# Substitutions in a minibinder against an Actinomycetes macro domain protein

The target is a macro domain-containing protein from Actinomycetes.

Target sequence: GGALPTGRAVATTAGLLPARWVIHTVGPVYSASEDRSALLASCFTESLGVAHELGAESVAFPAISTGVFRWPMDDAARIAAEAIHGSEVRVPEVRLVLFDDRALAAFRRAFGTT

Starting binder: MRIRIDLARLRPDATVSEVLRALARDAVDTYVVDDPNLDRRYLDAVFGGGRGKPPYDVVFEEPYEELRRILA

A model of the two together, with the target as the first chain:
Amino acid sequence: GGALPTGRAVATTAGLLPARWVIHTVGPVYSASEDRSALLASCFTESLGVAHELGAESVAFPAISTGVFRWPMDDAARIAAEAIHGSEVRVPEVRLVLFDDRALAAFRRAFGTT
Amino acid sequence: MRIRIDLARLRPDATVSEVLRALARDAVDTYVVDDPNLDRRYLDAVFGGGRGKPPYDVVFEEPYEELRRILA
Repeated sequence: GGALPTGRAVATTAGLLPARWVIHTVGPVYSASEDRSALLASCFTESLGVAHELGAESVAFPAISTGVFRWPMDDAARIAAEAIHGSEVRVPEVRLVLFDDRALAAFRRAFGTT
Repeated sequence: MRIRIDLARLRPDATVSEVLRALARDAVDTYVVDDPNLDRRYLDAVFGGGRGKPPYDVVFEEPYEELRRILA
């Protein structure tokens, strides 16, 4: 009780932020010995599902799990691209917002954009 | 579906509020919070019961309180 399971997503209102909603998700801790990639992919697909149910026209994602949970950046970008492109749910605009040049380059490579 | 890859350069010690504002800067309908990349205190407040003071400024307080009610 009181915790959001890894790979799940829940929406709240956005309070004073310049958005209509915030979707909260919990990314997996990276493990070299256990393949948790499906949980990371679930963060993206579950969040897209929530955004779709809300009627959102756009959703912005960070590079989930790549901070203190230490997911390797290129692998996280690959998983994000596969999850978002493979999703049955359509949100008109999906943004990946990266916080430094290394992350930006990795995500541009994974999504095939420049 | 249109996909955009954006840069919102942040310093390594950016606060939770700064990260959330960067995610929401272009007035998107919604944005996703990845708690492990934001702040350990966010994890404690949201998923570990918290200590009564949010780890973020007042801008994100209402979403945190709403989330706590949903997860209770």

Every structure here, and every rise or fall in binding, is a computed prediction that has not been checked by measurement.

Mutant 1. The predicted effect of L10->E + P36->W on binding is negative. In the parent, binder loop residue L10 packs against target F99 and shares a backbone hydrogen bond with it. Glutamate holds no steady contact, plausibly because a charge suits that aromatic surface poorly. In the binder's second helix, W36 trades target F69 for A3, L4 and V26. Either substitution could be responsible, and we keep the starting design.

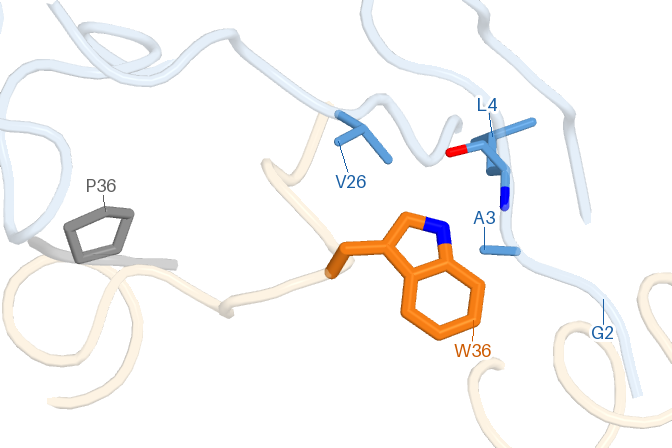
P36->W near target A3, L4 and V26, with the old binder overlaid on the new pose, the old side chain gray, the new one orange and target residues blue. Dashes in these pictures mark polar contacts in a single prediction; the text follows the consensus of the predictions, so the two can differ.

Mutant 2. For T30->L + V32->Y, the computed call is no change in binding. Both positions lie on the binder's second strand, packing around target I23 and hydrogen bonding to the backbone of target A60. The larger replacements merely graze the target. The contacts do not explain why this costs so little. The parent stays.

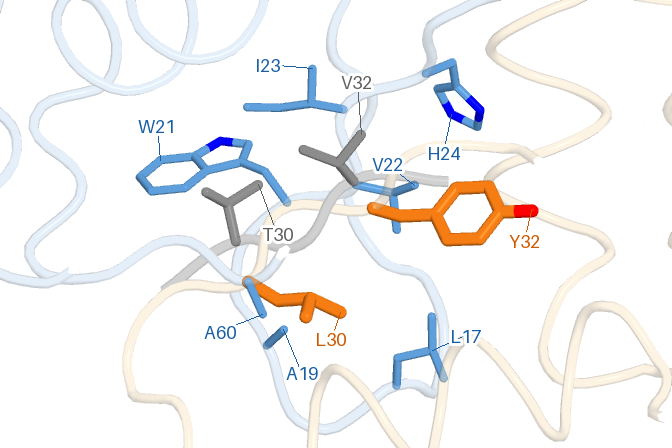
T30->L + V32->Y with target L17, W21, V22, I23, H24 and A60.

Mutant 3. L7->N + L67->Q leaves us with a weaker predicted binder. L7, on the binder's first strand, rests against target D100 and L104. Asparagine keeps these neighbors and adds hydrogen bonds to target D100 and D101. In the binder's third helix, Q67 gives up leucine's packing on target H24, and the pose shifts. The new polar bonds apparently do not repay the loss of nonpolar surface, so neither substitution is kept.

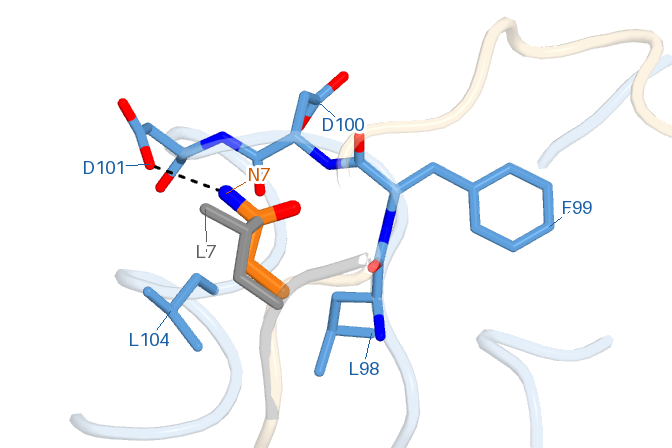
L7->N with target D100, D101 and L104.

Mutant 4. Following Y31->K + P63->A, the modelled complex is about equally stable. Y31, on the binder's second strand, covers target L17, A19 and V22 and pairs with the backbone of W21 and I23. Lysine only bonds to the backbone of target A60. In the third helix, A63 loses proline's fit against target A14 and G15. Neither original side chain seems essential, but the parent stands.

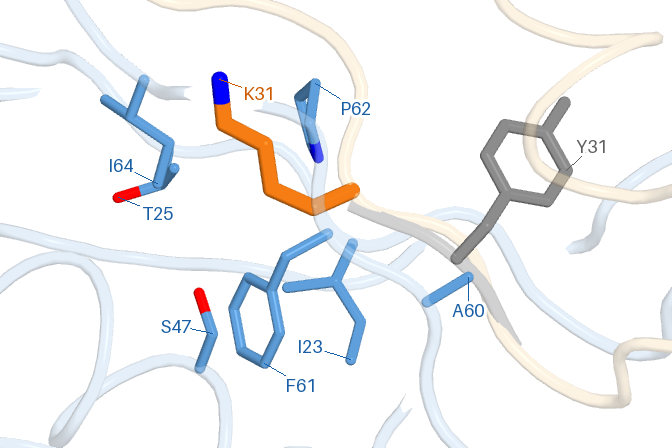
Y31->K with target I23, A60, F61 and P62.

Mutant 5. I5->Q + V33->H has a negative predicted effect on binding. I5, on the binder's first strand, sits among target L96, F107, R108 and F111, a largely hydrophobic setting. Glutamine loses L96 and hydrogen bonds to target T113. On the second strand, H33 abandons valine's backbone pairing with target I23 and T25, and the pose shifts. Both strands are disturbed, so we cannot divide the blame. We discard the pair.

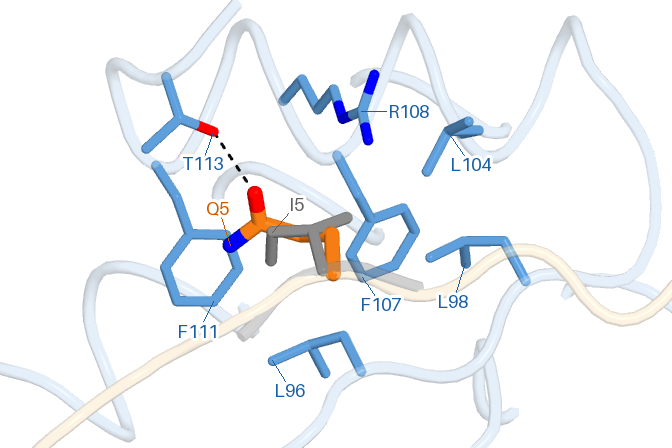
I5->Q with target L96, F107, R108, F111 and T113.

Mutant 6. The binding call for L71->V is no predicted change. At the end of the binder's third helix, both side chains touch target G2, A3 and L4, while the backbone hydrogen bond moves from G2 to A3. A smaller hydrophobic residue seems to serve just as well. We stay with leucine.

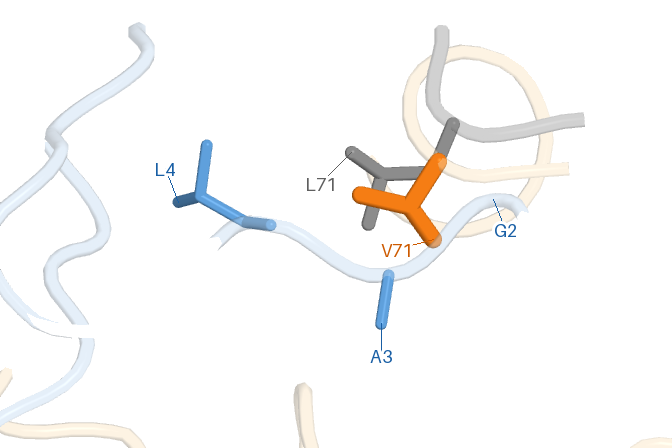
L71->V with target G2, A3 and L4.

Mutant 7. D35->L + V59->T makes the binder stronger in the prediction. D35, in the binder's second helix, hardly reaches the target. Leucine packs on target H24 and forms a backbone hydrogen bond with T25, while binder V33 and P36 gain packing on target H24 and V26. In the third helix, T59 keeps target L17 but loses L16. The closer fit around position 35 is the likelier cause, though it is not tested alone. This mutant becomes the parent.

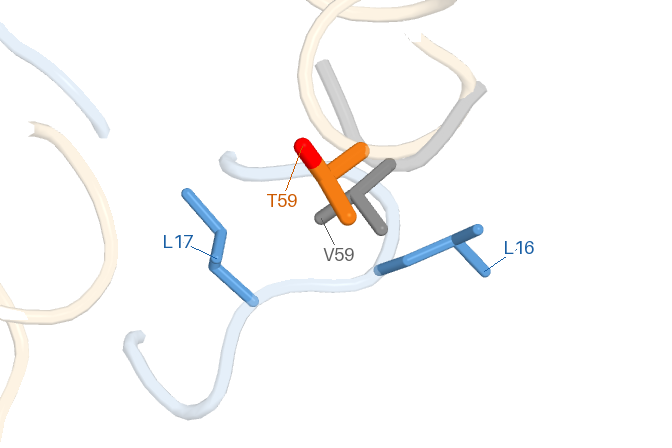
V59->T with target L16 and L17.

Mutant 8. After A8->V + L23->Q, the complex is predicted to be less stable. On the binder's first strand, V8 keeps its backbone bond to target L98 and adds packing on V97 and F99. But L23, in the first helix, covers target P62, V97 and F99, and glutamine retains only V97. Binder L10 also loses its backbone bond to target F99. A polar amide probably suits this hydrophobic patch badly. Neither substitution goes forward.

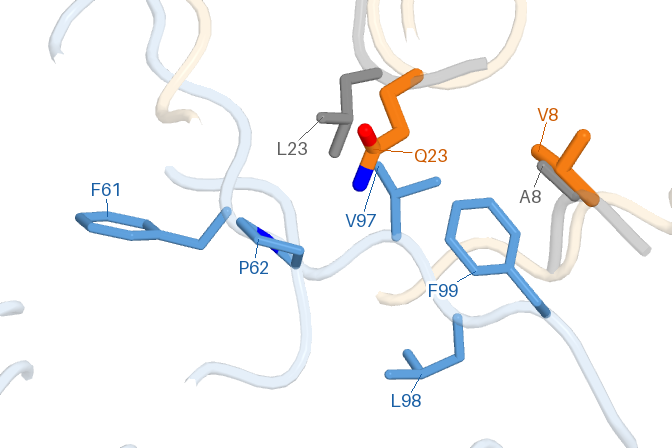
A8->V + L23->Q with target P62, V97, L98 and F99.

Mutant 9. The computed effect of D6->G + P36->N on binding is negative. Glycine preserves the first strand's backbone bonds to target L96 and L98, although its flexibility may make that strand harder to order. Binder N36 keeps target F69 and bonds to the backbone of G27, but loses proline's packing on V26. Removing the proline may also loosen the start of the second helix. The parent is unchanged.

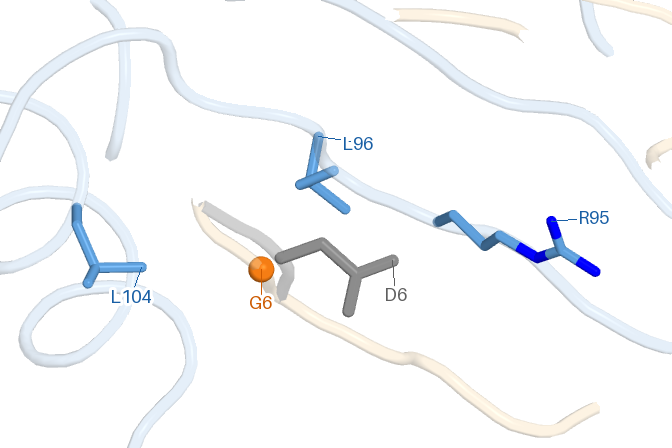
D6->G with target R95, L96 and L104.

Mutant 10. For Y31->V, the predicted call is a gain in binding. Valine gives up the ring's contacts with target L17, A19 and A60, keeps V22, and pairs with the backbone of W21 as well as I23. Nearby, binder D29 gains a salt bridge to target R20. Lysine at this position brought no gain in mutant 4, so removing the ring may not be enough. Valine's preference for strands plausibly helps the pairing. We carry V31 forward.

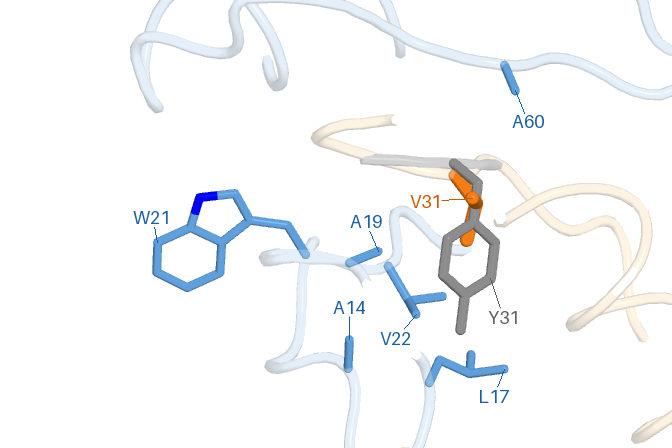
Y31->V with target L17, A19, W21, V22 and A60.

Mutant 11. L7->K on its own leaves a weaker binder in the model. Lysine still packs on target D100 and L104 and adds a salt bridge to D101, while binder D29 loses its bridge to target R20. As with asparagine in mutant 3, a polar bond to D101 brings no net benefit, which suggests that leucine's hydrophobic fit matters more. We keep L7.

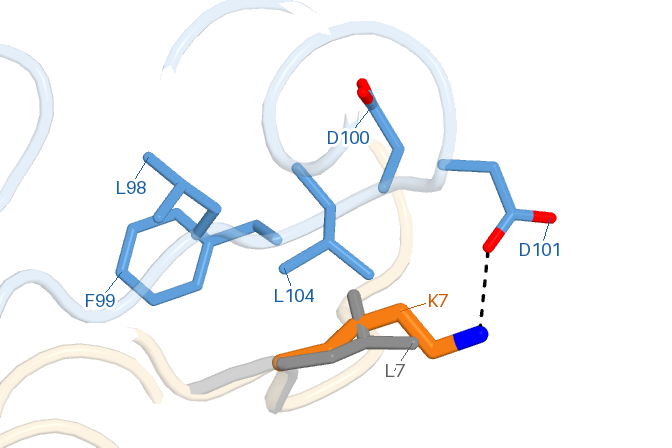
L7->K with target D100, D101 and L104.

Mutant 12. Following R2->I + L67->D, the predicted complex is less stable. At the start of the binder's first strand, isoleucine keeps the backbone bonds to target P92 and V94 but cannot make arginine's salt bridge to E93. Binder D67 leaves target H24 for V29 and a salt bridge to R36. The pose shifts, as it did in the mutant carrying Q67, hinting that L67 helps seat the third helix. The pair is dropped.

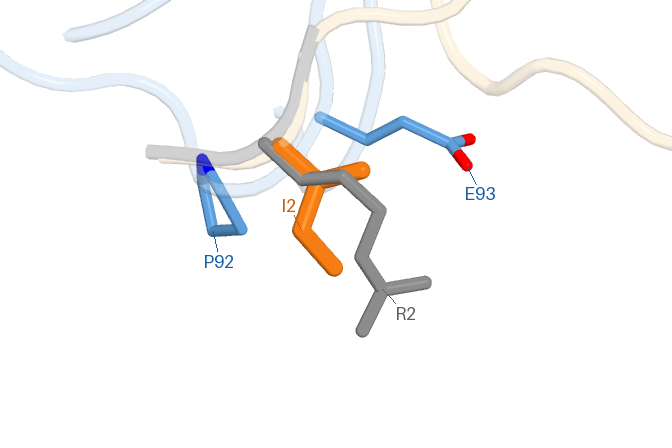
R2->I with target P92 and E93.

Mutant 13. The effect of D34->Q on binding is predicted to be negative. D34 ends the binder's second strand, packing on target I64 and hydrogen bonding to the backbone of G27 and S65. Glutamine keeps I64 and the S65 bond but only touches G27. A short carboxylate is well suited to accepting hydrogen bonds from loop amides, and the longer, neutral side chain probably fits less exactly. Aspartate stays.

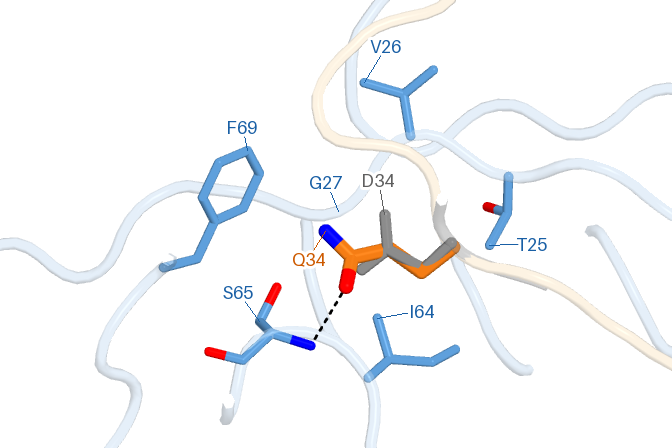
D34->Q with target G27, I64 and S65.

Mutant 14. For L10->Y + V32->N, the computed call is a large loss in binding. Binder Y10 still touches target F99 but loses the backbone bond to it, and binder L23 slips off F99 too. Binder V32 nestles among target I23, S47 and F61. Asparagine hydrogen bonds to S47 but loses I23. Burying an amide here may be costly, although mutant 2 suggests that valine is not strictly required, and Y10 may share the blame. We keep the parent.

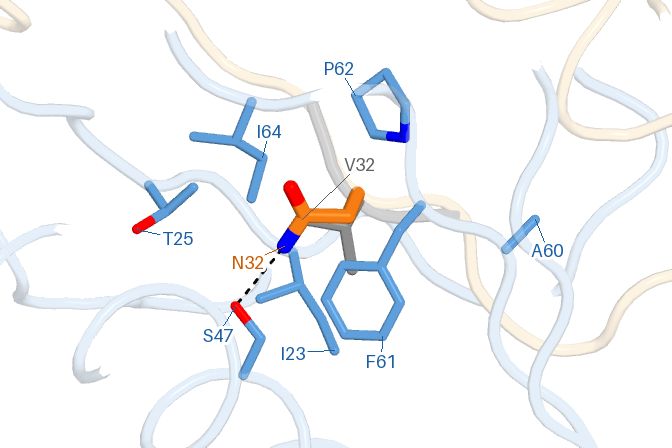
V32->N with target I23, S47, A60, F61 and P62.

Mutant 15. F47->Y + L71->M leaves an equally good binder, as far as the prediction can tell. In the binder's second helix, tyrosine packs on target L4 and V26 just as phenylalanine does. Binder M71 keeps target L4 and the backbone bond to G2, and adds packing on G2 and A3. This edge of the interface seems to accept similar side chains. Neither substitution is adopted.

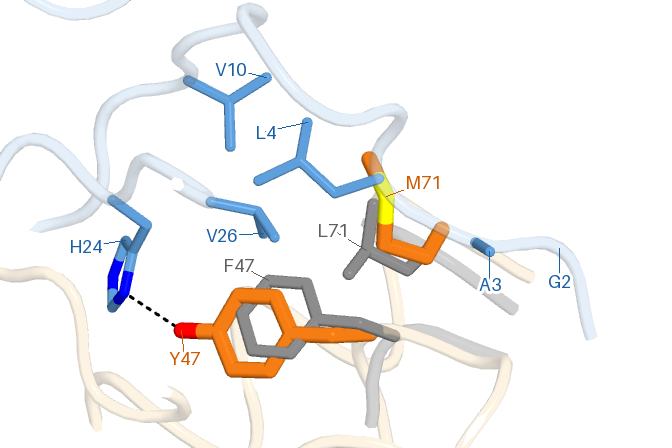
F47->Y + L71->M with target G2, A3, L4 and V26.

Mutant 16. With D34->V, the modelled complex is less stable. Valine still packs on target I64, but its side chain cannot hydrogen bond to the backbone of G27 or S65. Glutamine and valine both preserve the I64 contact and both lose ground, so aspartate's polar fit is probably what counts. We keep D34.

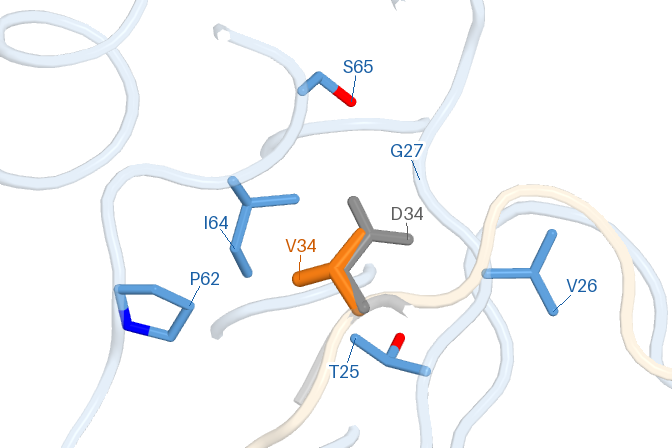
D34->V with target G27, I64 and S65.

Mutant 17. The predicted effect of D29->E + N37->D on binding is positive. In the loop before the binder's second strand, glutamate keeps the backbone pairing with target R20 and W21, loses the R20 salt bridge, and reaches E57, packing against it and bonding to its backbone. In the second helix, D37 gives up all of asparagine's contacts with the target loop from S65 to F69. Binder T30, V32 and V33 gain contacts, so the strand may settle better, but the contacts do not clearly explain the gain. Both substitutions enter the parent.

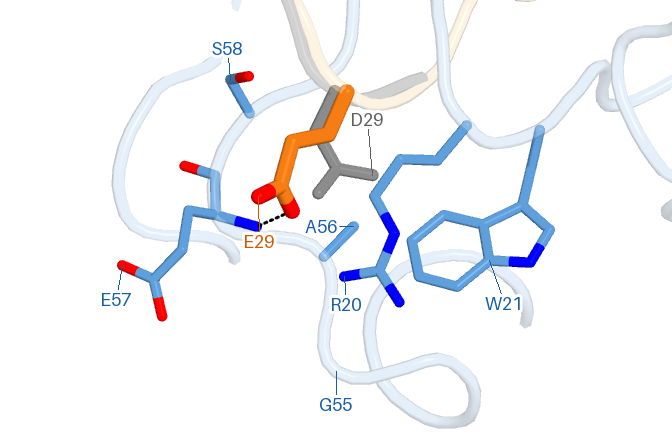
D29->E with target R20, W21, A56, E57 and S58.

Mutant 18. The binding call for V33->R + F60->L is a large predicted loss. Binder R33 keeps valine's packing on target V22 and H24 and its backbone pairing. In the third helix, L60 no longer reaches target H24, and binder P63 loses target A14. The missing aromatic ring and a bulky charge beside H24 are both plausible causes, though the contacts hardly account for so large a drop. The parent stays.

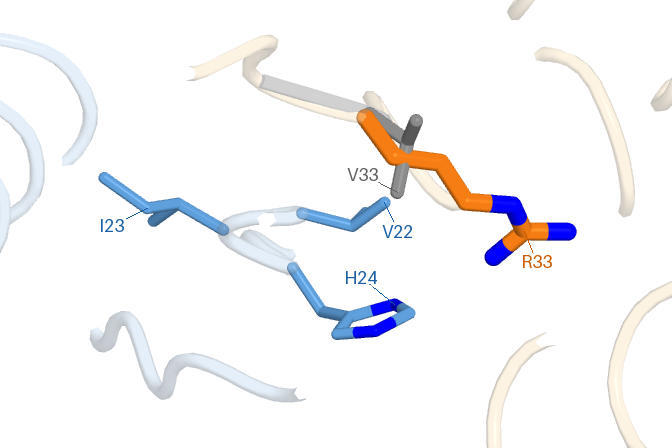
V33->R with target V22, I23 and H24.

The best design overall is mutant 17, which carries D29->E + Y31->V + D35->L + N37->D + V59->T. It is predicted to bind far better than the starting design, with a confidently modelled interface.

Final binder: MRIRIDLARLRPDATVSEVLRALARDAVETVVVDLPDLDRRYLDAVFGGGRGKPPYDVTFEEPYEELRRILA

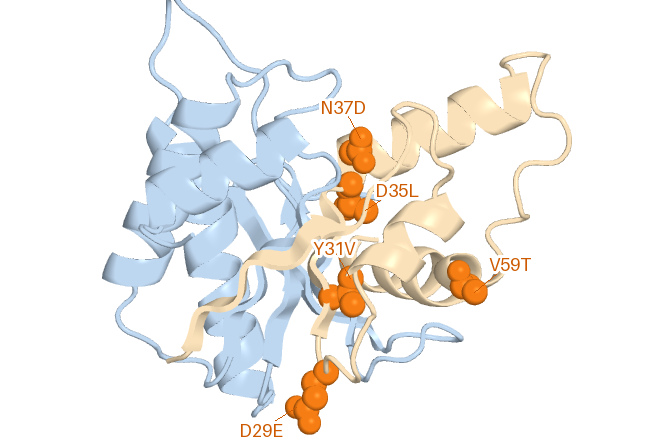
The final complex, with the target pale blue, the binder pale orange and the side chains that differ from the start as orange spheres.

So what does this target want? The predictions favor a binder whose strands pair with the target's own: binder residues 2 to 8 along target P92 to L98, and residues 29 to 35 along target R20 to T25 and S58 to A60. The clearest preferences, each tested alone, are for leucine at binder position 7 against target L104, a compact valine at 31, and aspartate at 34 to bond with the backbone of target G27 and S65.

Paired substitutions give less certain guidance. They favor hydrophobic side chains at binder position 5 near target F107 and F111, at 10 and 23 on target F99, and at 32 beside target I23. Around target H24, they favor binder V33, L35, F60 and L67, with P36 against target V26 and F69. Binder E29 and D37 are favored as a pair, while position 71 accepts leucine, valine or methionine.

Above all, the predictions argue against trading a hydrophobic contact for a polar one just to gain a hydrogen bond or salt bridge, and against replacing D34 with a longer amide or a nonpolar side chain.